# Fitting a minibinder to a SWIM zinc finger protein

How can a binder cover exposed hydrophobic side chains while satisfying the charges and backbone groups around them? That is the problem posed by this site on a SWIM zinc finger family protein from unclassified Cenarchaeum, where strands display isoleucines beside aspartates and a nearby helix adds histidine and arginine.

Target sequence: MNSREERGQAIAQRKNQIHRIDNTNYQANSQSSNKQYDIISIEYGWTCSCPDHRFRHVCCKHIHAVEISRKMREAVQKTVTIR

Starting binder, 69 residues: SYAEMDRFMDQYLPYSRRIRRLMRAGRFAAAYRVVDRIRSAELRGAARRYANWLYRRAMAGLPIPEPDQ

Predicted structure:
Amino acid sequence: MNSREERGQAIAQRKNQIHRIDNTNYQANSQSSNKQYDIISIEYGWTCSCPDHRFRHVCCKHIHAVEISRKMREAVQKTVTIR
Amino acid sequence: SYAEMDRFMDQYLPYSRRIRRLMRAGRFAAAYRVVDRIRSAELRGAARRYANWLYRRAMAGLPIPEPDQ
Repeated sequence: MNSREERGQAIAQRKNQIHRIDNTNYQANSQSSNKQYDIISIEYGWTCSCPDHRFRHVCCKHIHAVEISRKMREAVQKTVTIR
Repeated sequence: SYAEMDRFMDQYLPYSRRIRRLMRAGRFAAAYRVVDRIRSAELRGAARRYANWLYRRAMAGLPIPEPDQ
């Protein structure tokens, strides 16, 4: 797991850092400021408004956090369905 | 590609900032007029979902995020 993935996992586990608007639209608190970032799924993939994603063209920690949060949500739903 | 992702954000962010500013000012109808002017269905959909989320926060007395960018 790379550094961005590790940091993304930490964000996903902390309270109130990832806000779900719906399946395709999230808000993430910046971990270094009072800013919030937009994380949006579009035709070409997940986008994030943070500088890491915008300028380095990478899957930033915020996108990783959203993906992990979604997997955690999916796992809970699967458990409920199995019952 | 990242080029298309950047293009989306270059177009989206000015709308999201304008919508957020209007919602913080209590100008809800004006915020929704900004959404309705967006021609791209994908962009408009994202903006509407964000506007709805902001509106629900405002009605619940929750803070509207301030962008410091």

Every structure and outcome here is a model's prediction rather than an experimental measurement. Each trial alters the running best, initially the starting binder, and is compared with it.

## Trial 1: S16K

Binder S16, in helix 1, only grazes target D38. What does S16K do to binding?

Prediction: It leaves binding about unchanged and is not kept. Lysine forms a salt bridge with target D38, but contacts with target I40 and Q36 are lost elsewhere, perhaps offsetting the gain.

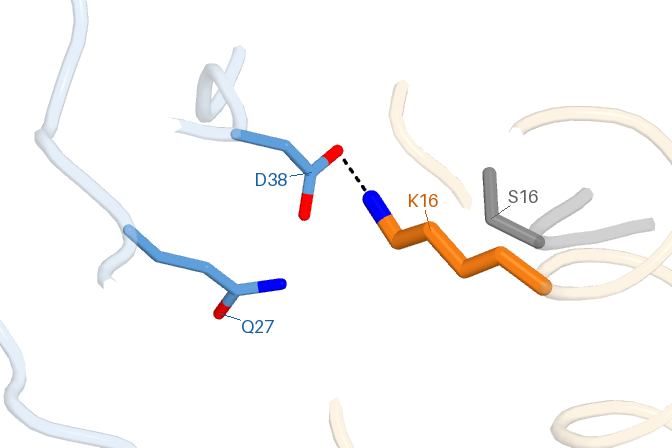
S16K near target Q27 and D38, with the old side chain gray, the new one orange and target residues blue. Only one of the repeated predictions is pictured each time, with dashes for its possible hydrogen bonds; only those that persist from model to model count as bonds in the text.

## Trial 2: Y50N

Binder Y50, in helix 3, rests against target Q27. Does Y50N favour or disfavour binding?

Prediction: It disfavours binding and is dropped. Asparagine only skims the target. Binder R20 gains a hydrogen bond to target Q27, but contacts with target E43 and I40 are lost. The smaller side chain probably cannot replace the ring's packing.

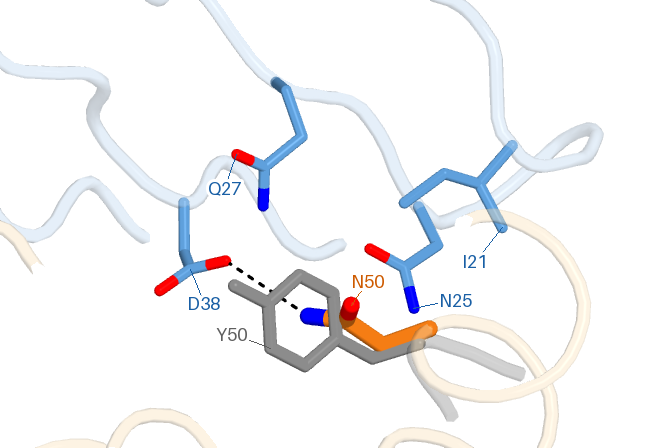
Y50N with target I21, N25, Q27 and D38.

## Trial 3: Y12H and E42Q

Binder Y12, in helix 1, covers target D38 and I40. Binder E42, in helix 3, touches target I42 and hydrogen bonds to the target backbone at E43. Does the Y12H and E42Q variant enhance binding?

Prediction: No, it greatly reduces binding and is discarded. The binder cannot be placed reliably, and either substitution could be responsible.

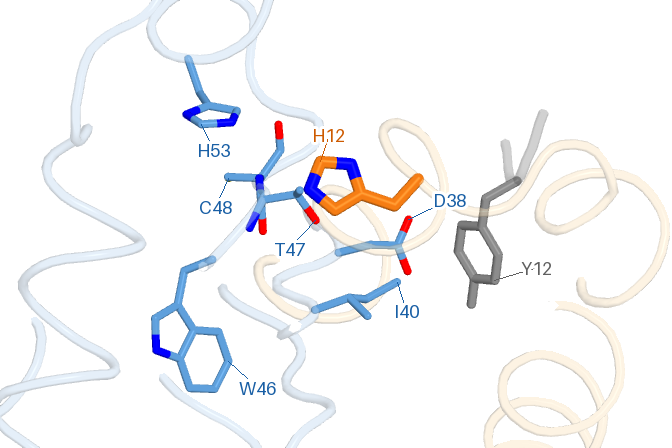
Y12H overlaid on the earlier design's pose, with target D38, I40 and W46 among those drawn.

## Trial 4: Y50R

Y50R replaces the binder ring that lies against target Q27. Does it make this a weaker binder?

Prediction: Yes, a weaker binder, so tyrosine stays. Arginine touches target I21, hydrogen bonds to target N25, Y26 and Q27, and pairs with target D38. However, binder M9 loses contact with that aspartate, and binder A46 loses its backbone bond to target N25. The new polar contacts may not repay the cost of shedding water and losing the ring.

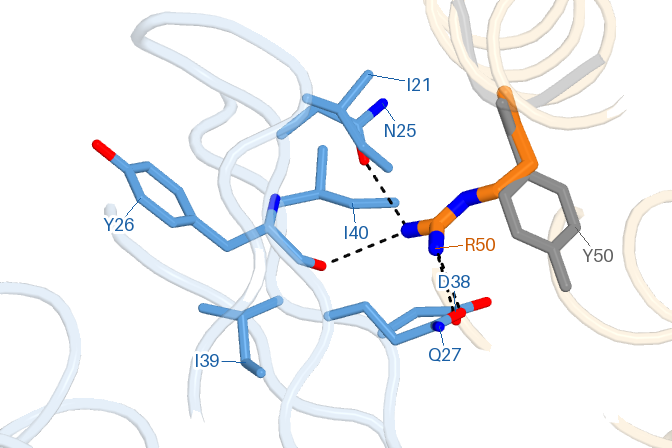
Y50R amid target residues including I21, N25, Y26, Q27 and D38.

## Trial 5: Y12K and R49M

Binder Y12 covers target D38 and I40, while binder R49, in helix 3, forms a salt bridge with target D22 and a hydrogen bond with target T24. Is Y12K with R49M an upgrade over the running best?

Prediction: No, it is a large downgrade and is dropped. No dependable binding arrangement emerges. Losing the ring, the salt bridge or both could explain this.

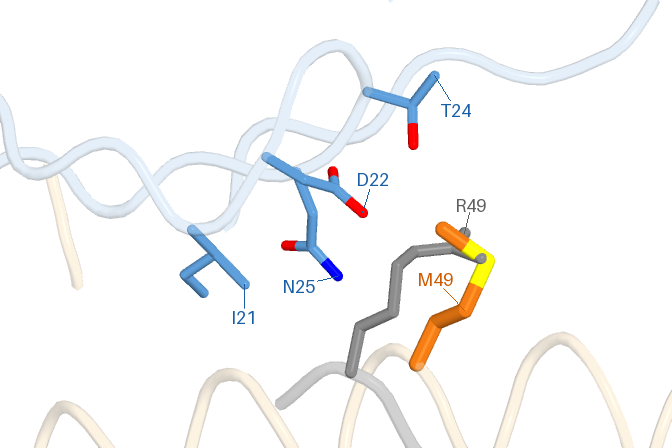
R49M overlaid on the earlier design's pose, with target I21, D22, T24 and N25.

## Trial 6: E4P and S16R

In binder helix 1, E4 touches target Y44 and S16 grazes target D38. What do E4P and S16R do to binding?

Prediction: They impair it severely and are discarded. The binder's placement becomes uncertain. Proline may distort the helix, or arginine may crowd the interface.

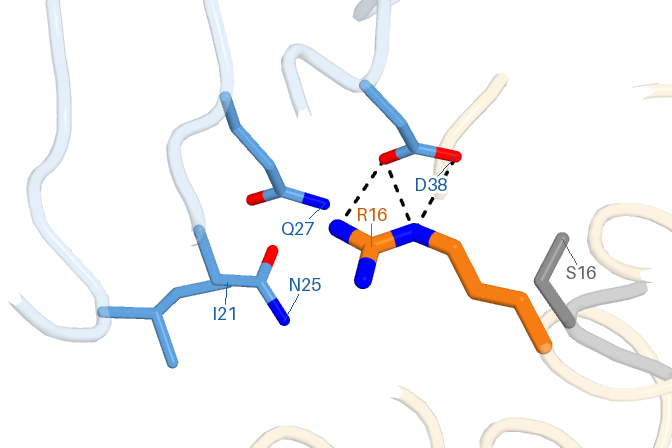
S16R with target I21, N25, Q27 and D38.

## Trial 7: Y2Q

Binder Y2, early in helix 1, lies against target H53, H57 and V58 and hydrogen bonds to the H57 backbone. Does Y2Q favour or disfavour binding?

Prediction: It disfavours binding and is not kept. The bound geometry is unreliable, suggesting that the broad aromatic ring helps anchor this end.

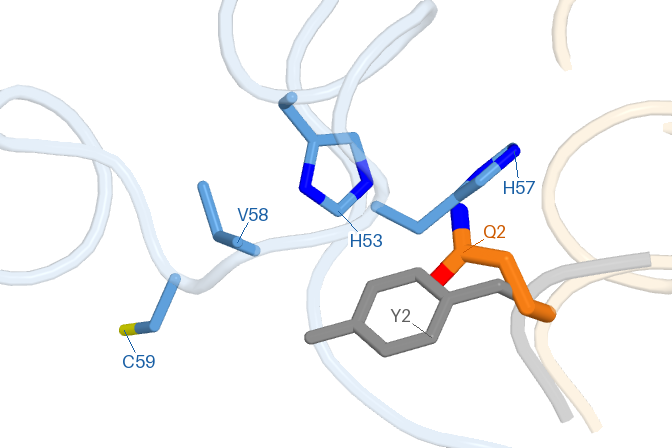
Y2Q with target H53, H57, V58 and C59.

## Trial 8: M5K

Binder M5, in helix 1, sits against target Y44, G45 and T47. Does the M5K variant enhance binding?

Prediction: Yes, it enhances binding and becomes the running best. Lysine retains those contacts, reaches target W46 and hydrogen bonds to its backbone. A polar tip probably suits this exposed backbone better than methionine does.

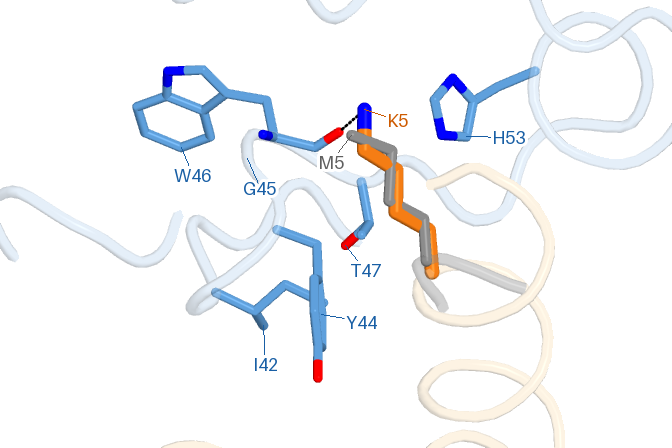
M5K with target residues including Y44, G45, W46 and T47.

## Trial 9: N52D

Binder N52, in helix 3, has no lasting target contact. Does N52D make this a weaker binder?

Prediction: Not weaker, just about equivalent, so asparagine stays. Aspartate also fails to engage the target, which probably explains why its charge matters little.

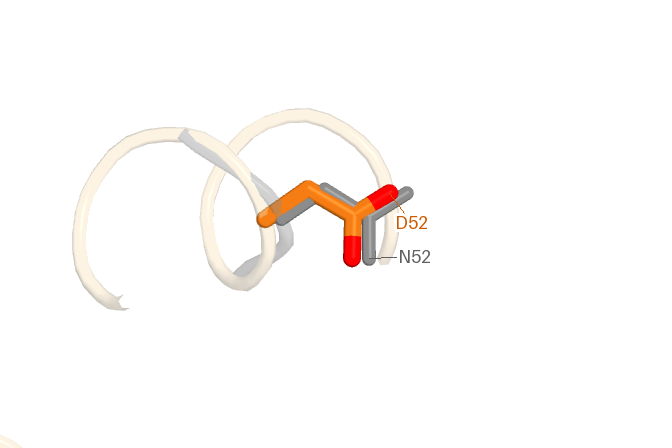
N52D, with no target residue near enough to draw.

## Trial 10: E4D

Binder E4 leans on target Y44. Is E4D an upgrade over the running best?

Prediction: No, it is a sideways move and is not kept. Aspartate still reaches target Y44, so glutamate's extra length seems unnecessary.

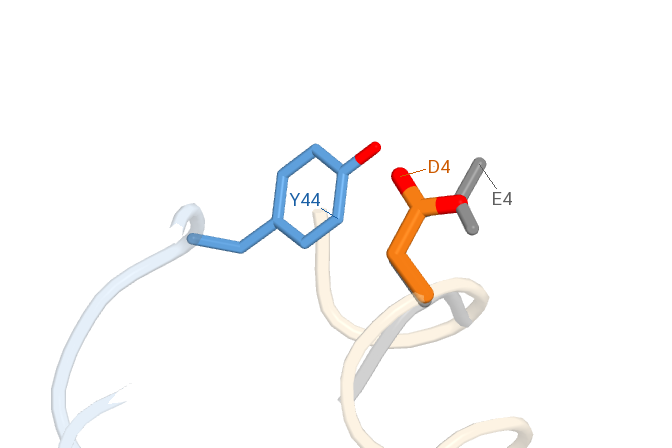
E4D beside target Y44.

## Trial 11: Y2R and L13Y

Binder Y2 contacts target H53, H57 and V58, and binder L13, also in helix 1, touches target S49. What do Y2R and L13Y do to binding?

Prediction: They impair it greatly and are dropped. No trustworthy bound arrangement emerges. Losing the Y2 ring is a plausible cause, given Y2Q, but extra bulk at binder position 13 may contribute.

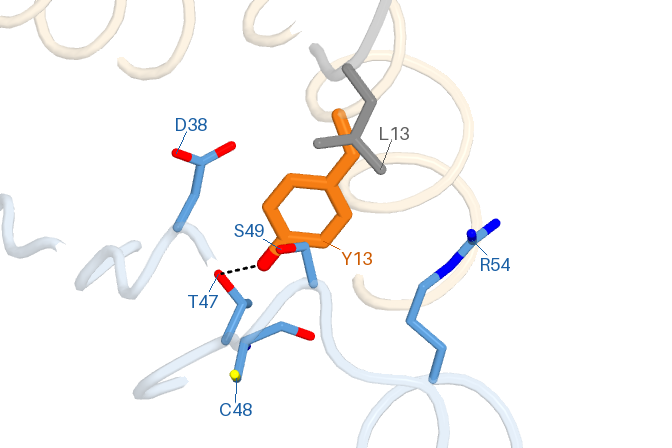
L13Y with target D38, T47, C48, S49 and R54.

## Trial 12: E4K

E4K reverses the charge of the binder residue resting on target Y44. Does it favour or disfavour binding?

Prediction: It does neither, and glutamate stays. Lysine keeps the contact, suggesting that charge is unimportant here.

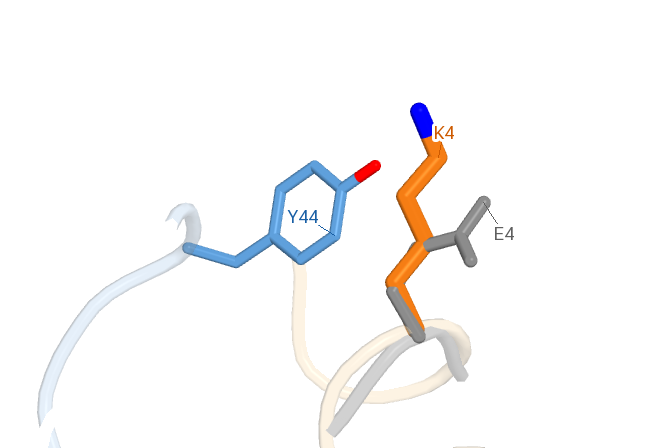
E4K beside target Y44.

## Trial 13: P14V and S16K

In binder helix 1, P14 makes no persistent target contact and S16 grazes target D38. Does the P14V and S16K variant enhance binding?

Prediction: Yes, it enhances binding, and both substitutions join M5K in the running best. Lysine forms a salt bridge with target D38, while valine stays off the interface. Binder Y12 gains a hydrogen bond to target N25, though some packing against target I40, S49 and V58 is lost. S16K alone makes little difference in trial 1, so removing proline may steady the helix carrying the lysine, but P14V is untested alone.

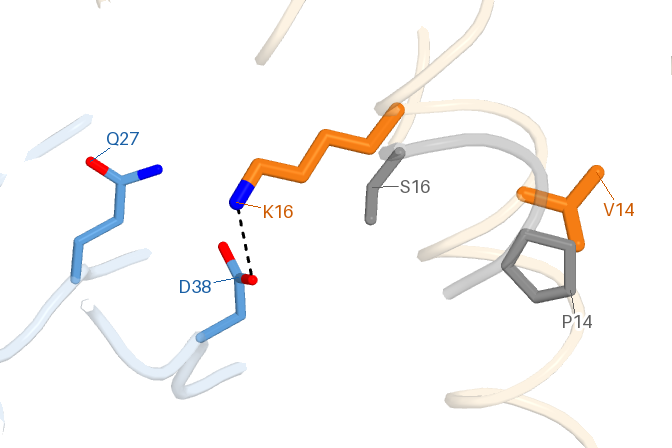
S16K and P14V with target Q27 and D38.

## Trial 14: K5S

Binder K5 lies along target I42, Y44, G45 and T47 and hydrogen bonds to the target backbone at W46. Does K5S make this a weaker binder?

Prediction: Not weaker, just about equivalent, and lysine stays. Serine only brushes the target, and binder Y2 loses contact with target H53. The contacts do not explain this tolerance, but lysine's hydrogen bond appears dispensable here.

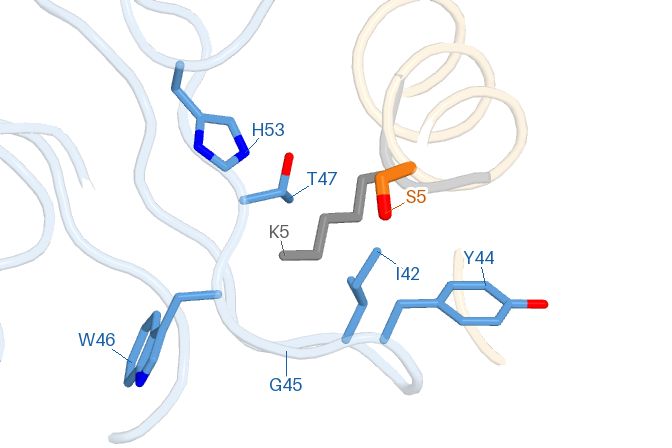
K5S with target I42, Y44, G45, W46, T47 and H53.

## Trial 15: L54R

Binder L54, in helix 3, has no sustained target contact. Is L54R an upgrade over the running best?

Prediction: Yes, it is an upgrade and is carried forward. Arginine does not engage the target either, but binder K16 gains a hydrogen bond to target Q27. Binder loop residue P65 also meets target H19 and bonds through its backbone to target Q36. The benefit is probably indirect, perhaps through repositioning of that loop.

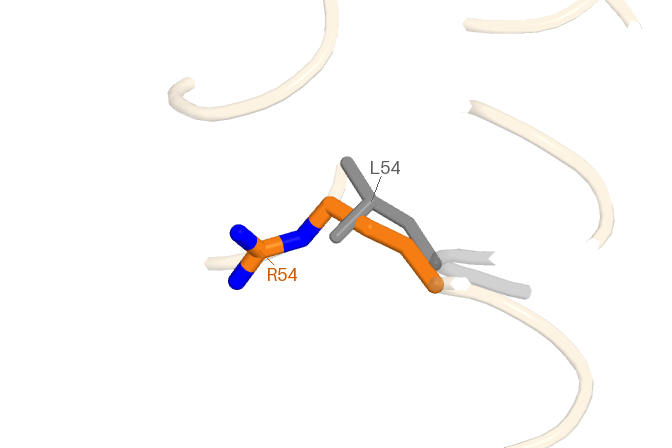
L54R, with no target residue near enough to draw.

## Trial 16: E4H

Binder E4 now both touches and hydrogen bonds to target Y44. What does E4H do to binding?

Prediction: It leaves binding about unchanged and is not kept. Histidine retains the packing without the hydrogen bond. New bonds from binder K5 and W53 to the target backbone may compensate.

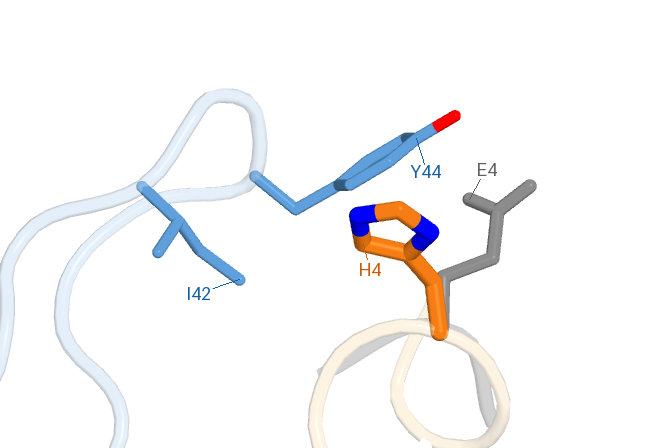
E4H with target I42 and Y44.

## Trial 17: E4G and Y12R

Binder E4 engages target Y44, while binder Y12 covers target D38 and I40 and hydrogen bonds to target N25. Do E4G and Y12R favour or disfavour binding?

Prediction: They strongly disfavour it and are discarded. The binder's position cannot be established. Glycine may loosen the helix, and arginine may be a poor replacement for a ring over isoleucine.

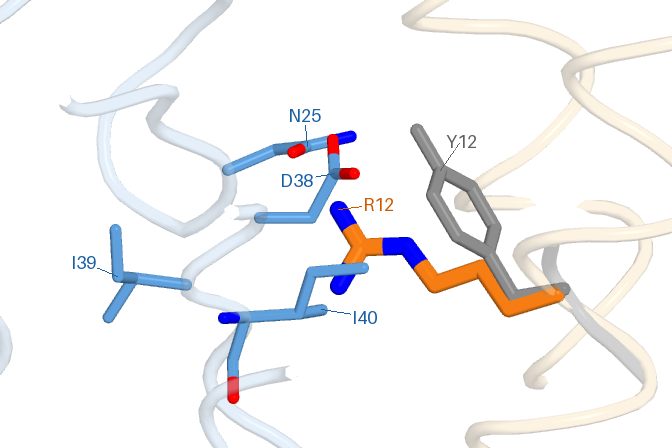
Y12R overlaid on the earlier design's pose, with target N25, D38, I39 and I40.

## Trial 18: K5S

With L54R in place, binder K5 still contacts target I42 and Y44 through T47. Does the K5S variant enhance binding in this setting?

Prediction: No, binding is essentially unaltered, so lysine remains. Serine makes only glancing contact, possibly offset by binder M9 reaching target I40 and binder P67 reaching target N34.

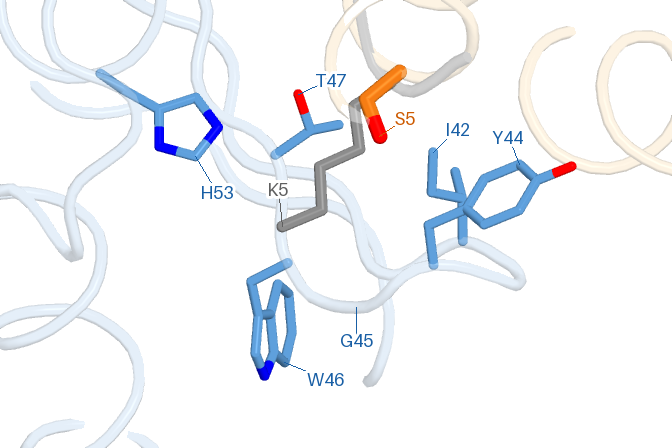
K5S among target I42, Y44, G45, W46, T47 and H53.

## Trial 19: D6E

Binder D6, in helix 1, forms a salt bridge with target R54. Does D6E make this a weaker binder?

Prediction: Not weaker, just about equivalent, and aspartate stays. Glutamate preserves the bridge and adds packing against the same arginine, suggesting that either acid's reach suffices.

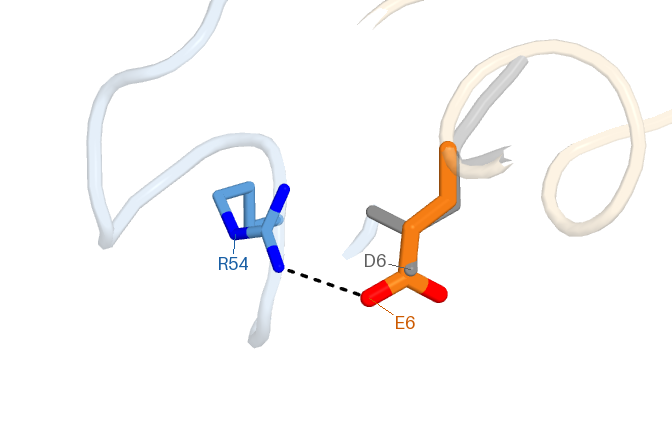
D6E beside target R54.

## The overall best design

The best design carries M5K, P14V, S16K and L54R, and is predicted to bind far better than the start, with a confidently modelled interface.

Final sequence: SYAEKDRFMDQYLVYKRRIRRLMRAGRFAAAYRVVDRIRSAELRGAARRYANWRYRRAMAGLPIPEPDQ

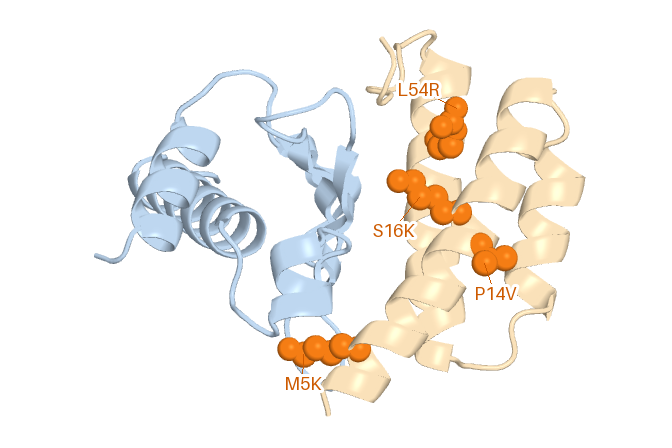
The final complex, with the target pale blue, the binder pale orange and side chains that differ from the start as orange spheres.

## What this target wants from a binder

The predictions favour a nonpolar and aromatic centre on binder helix 1, with F8, M9 and Y12 covering the target surface around D38, I40, I42 and T47. Binder Y2 supplies a ring beside target H57. On binder helix 3, W53 meets target I21, E42 bonds to the target backbone, and tyrosine is preferred to asparagine or arginine at position 50.

Complementary charges surround this centre in the favoured model: binder D6 and D10 face target R54, binder K16 faces target D38, and binder R49 faces target D22. Binder position 5 appears to suit a polar residue, lysine or serine, while position 4 accepts either charge. Away from the interface, the predictions favour binder R54, and V14 together with K16.

They argue against removing the rings at binder positions 2 and 50, even when, as with Y50R, new polar contacts appear. Replacing binder Y12, or putting proline or glycine at position 4, also looks risky, although each such substitution is tested only alongside another.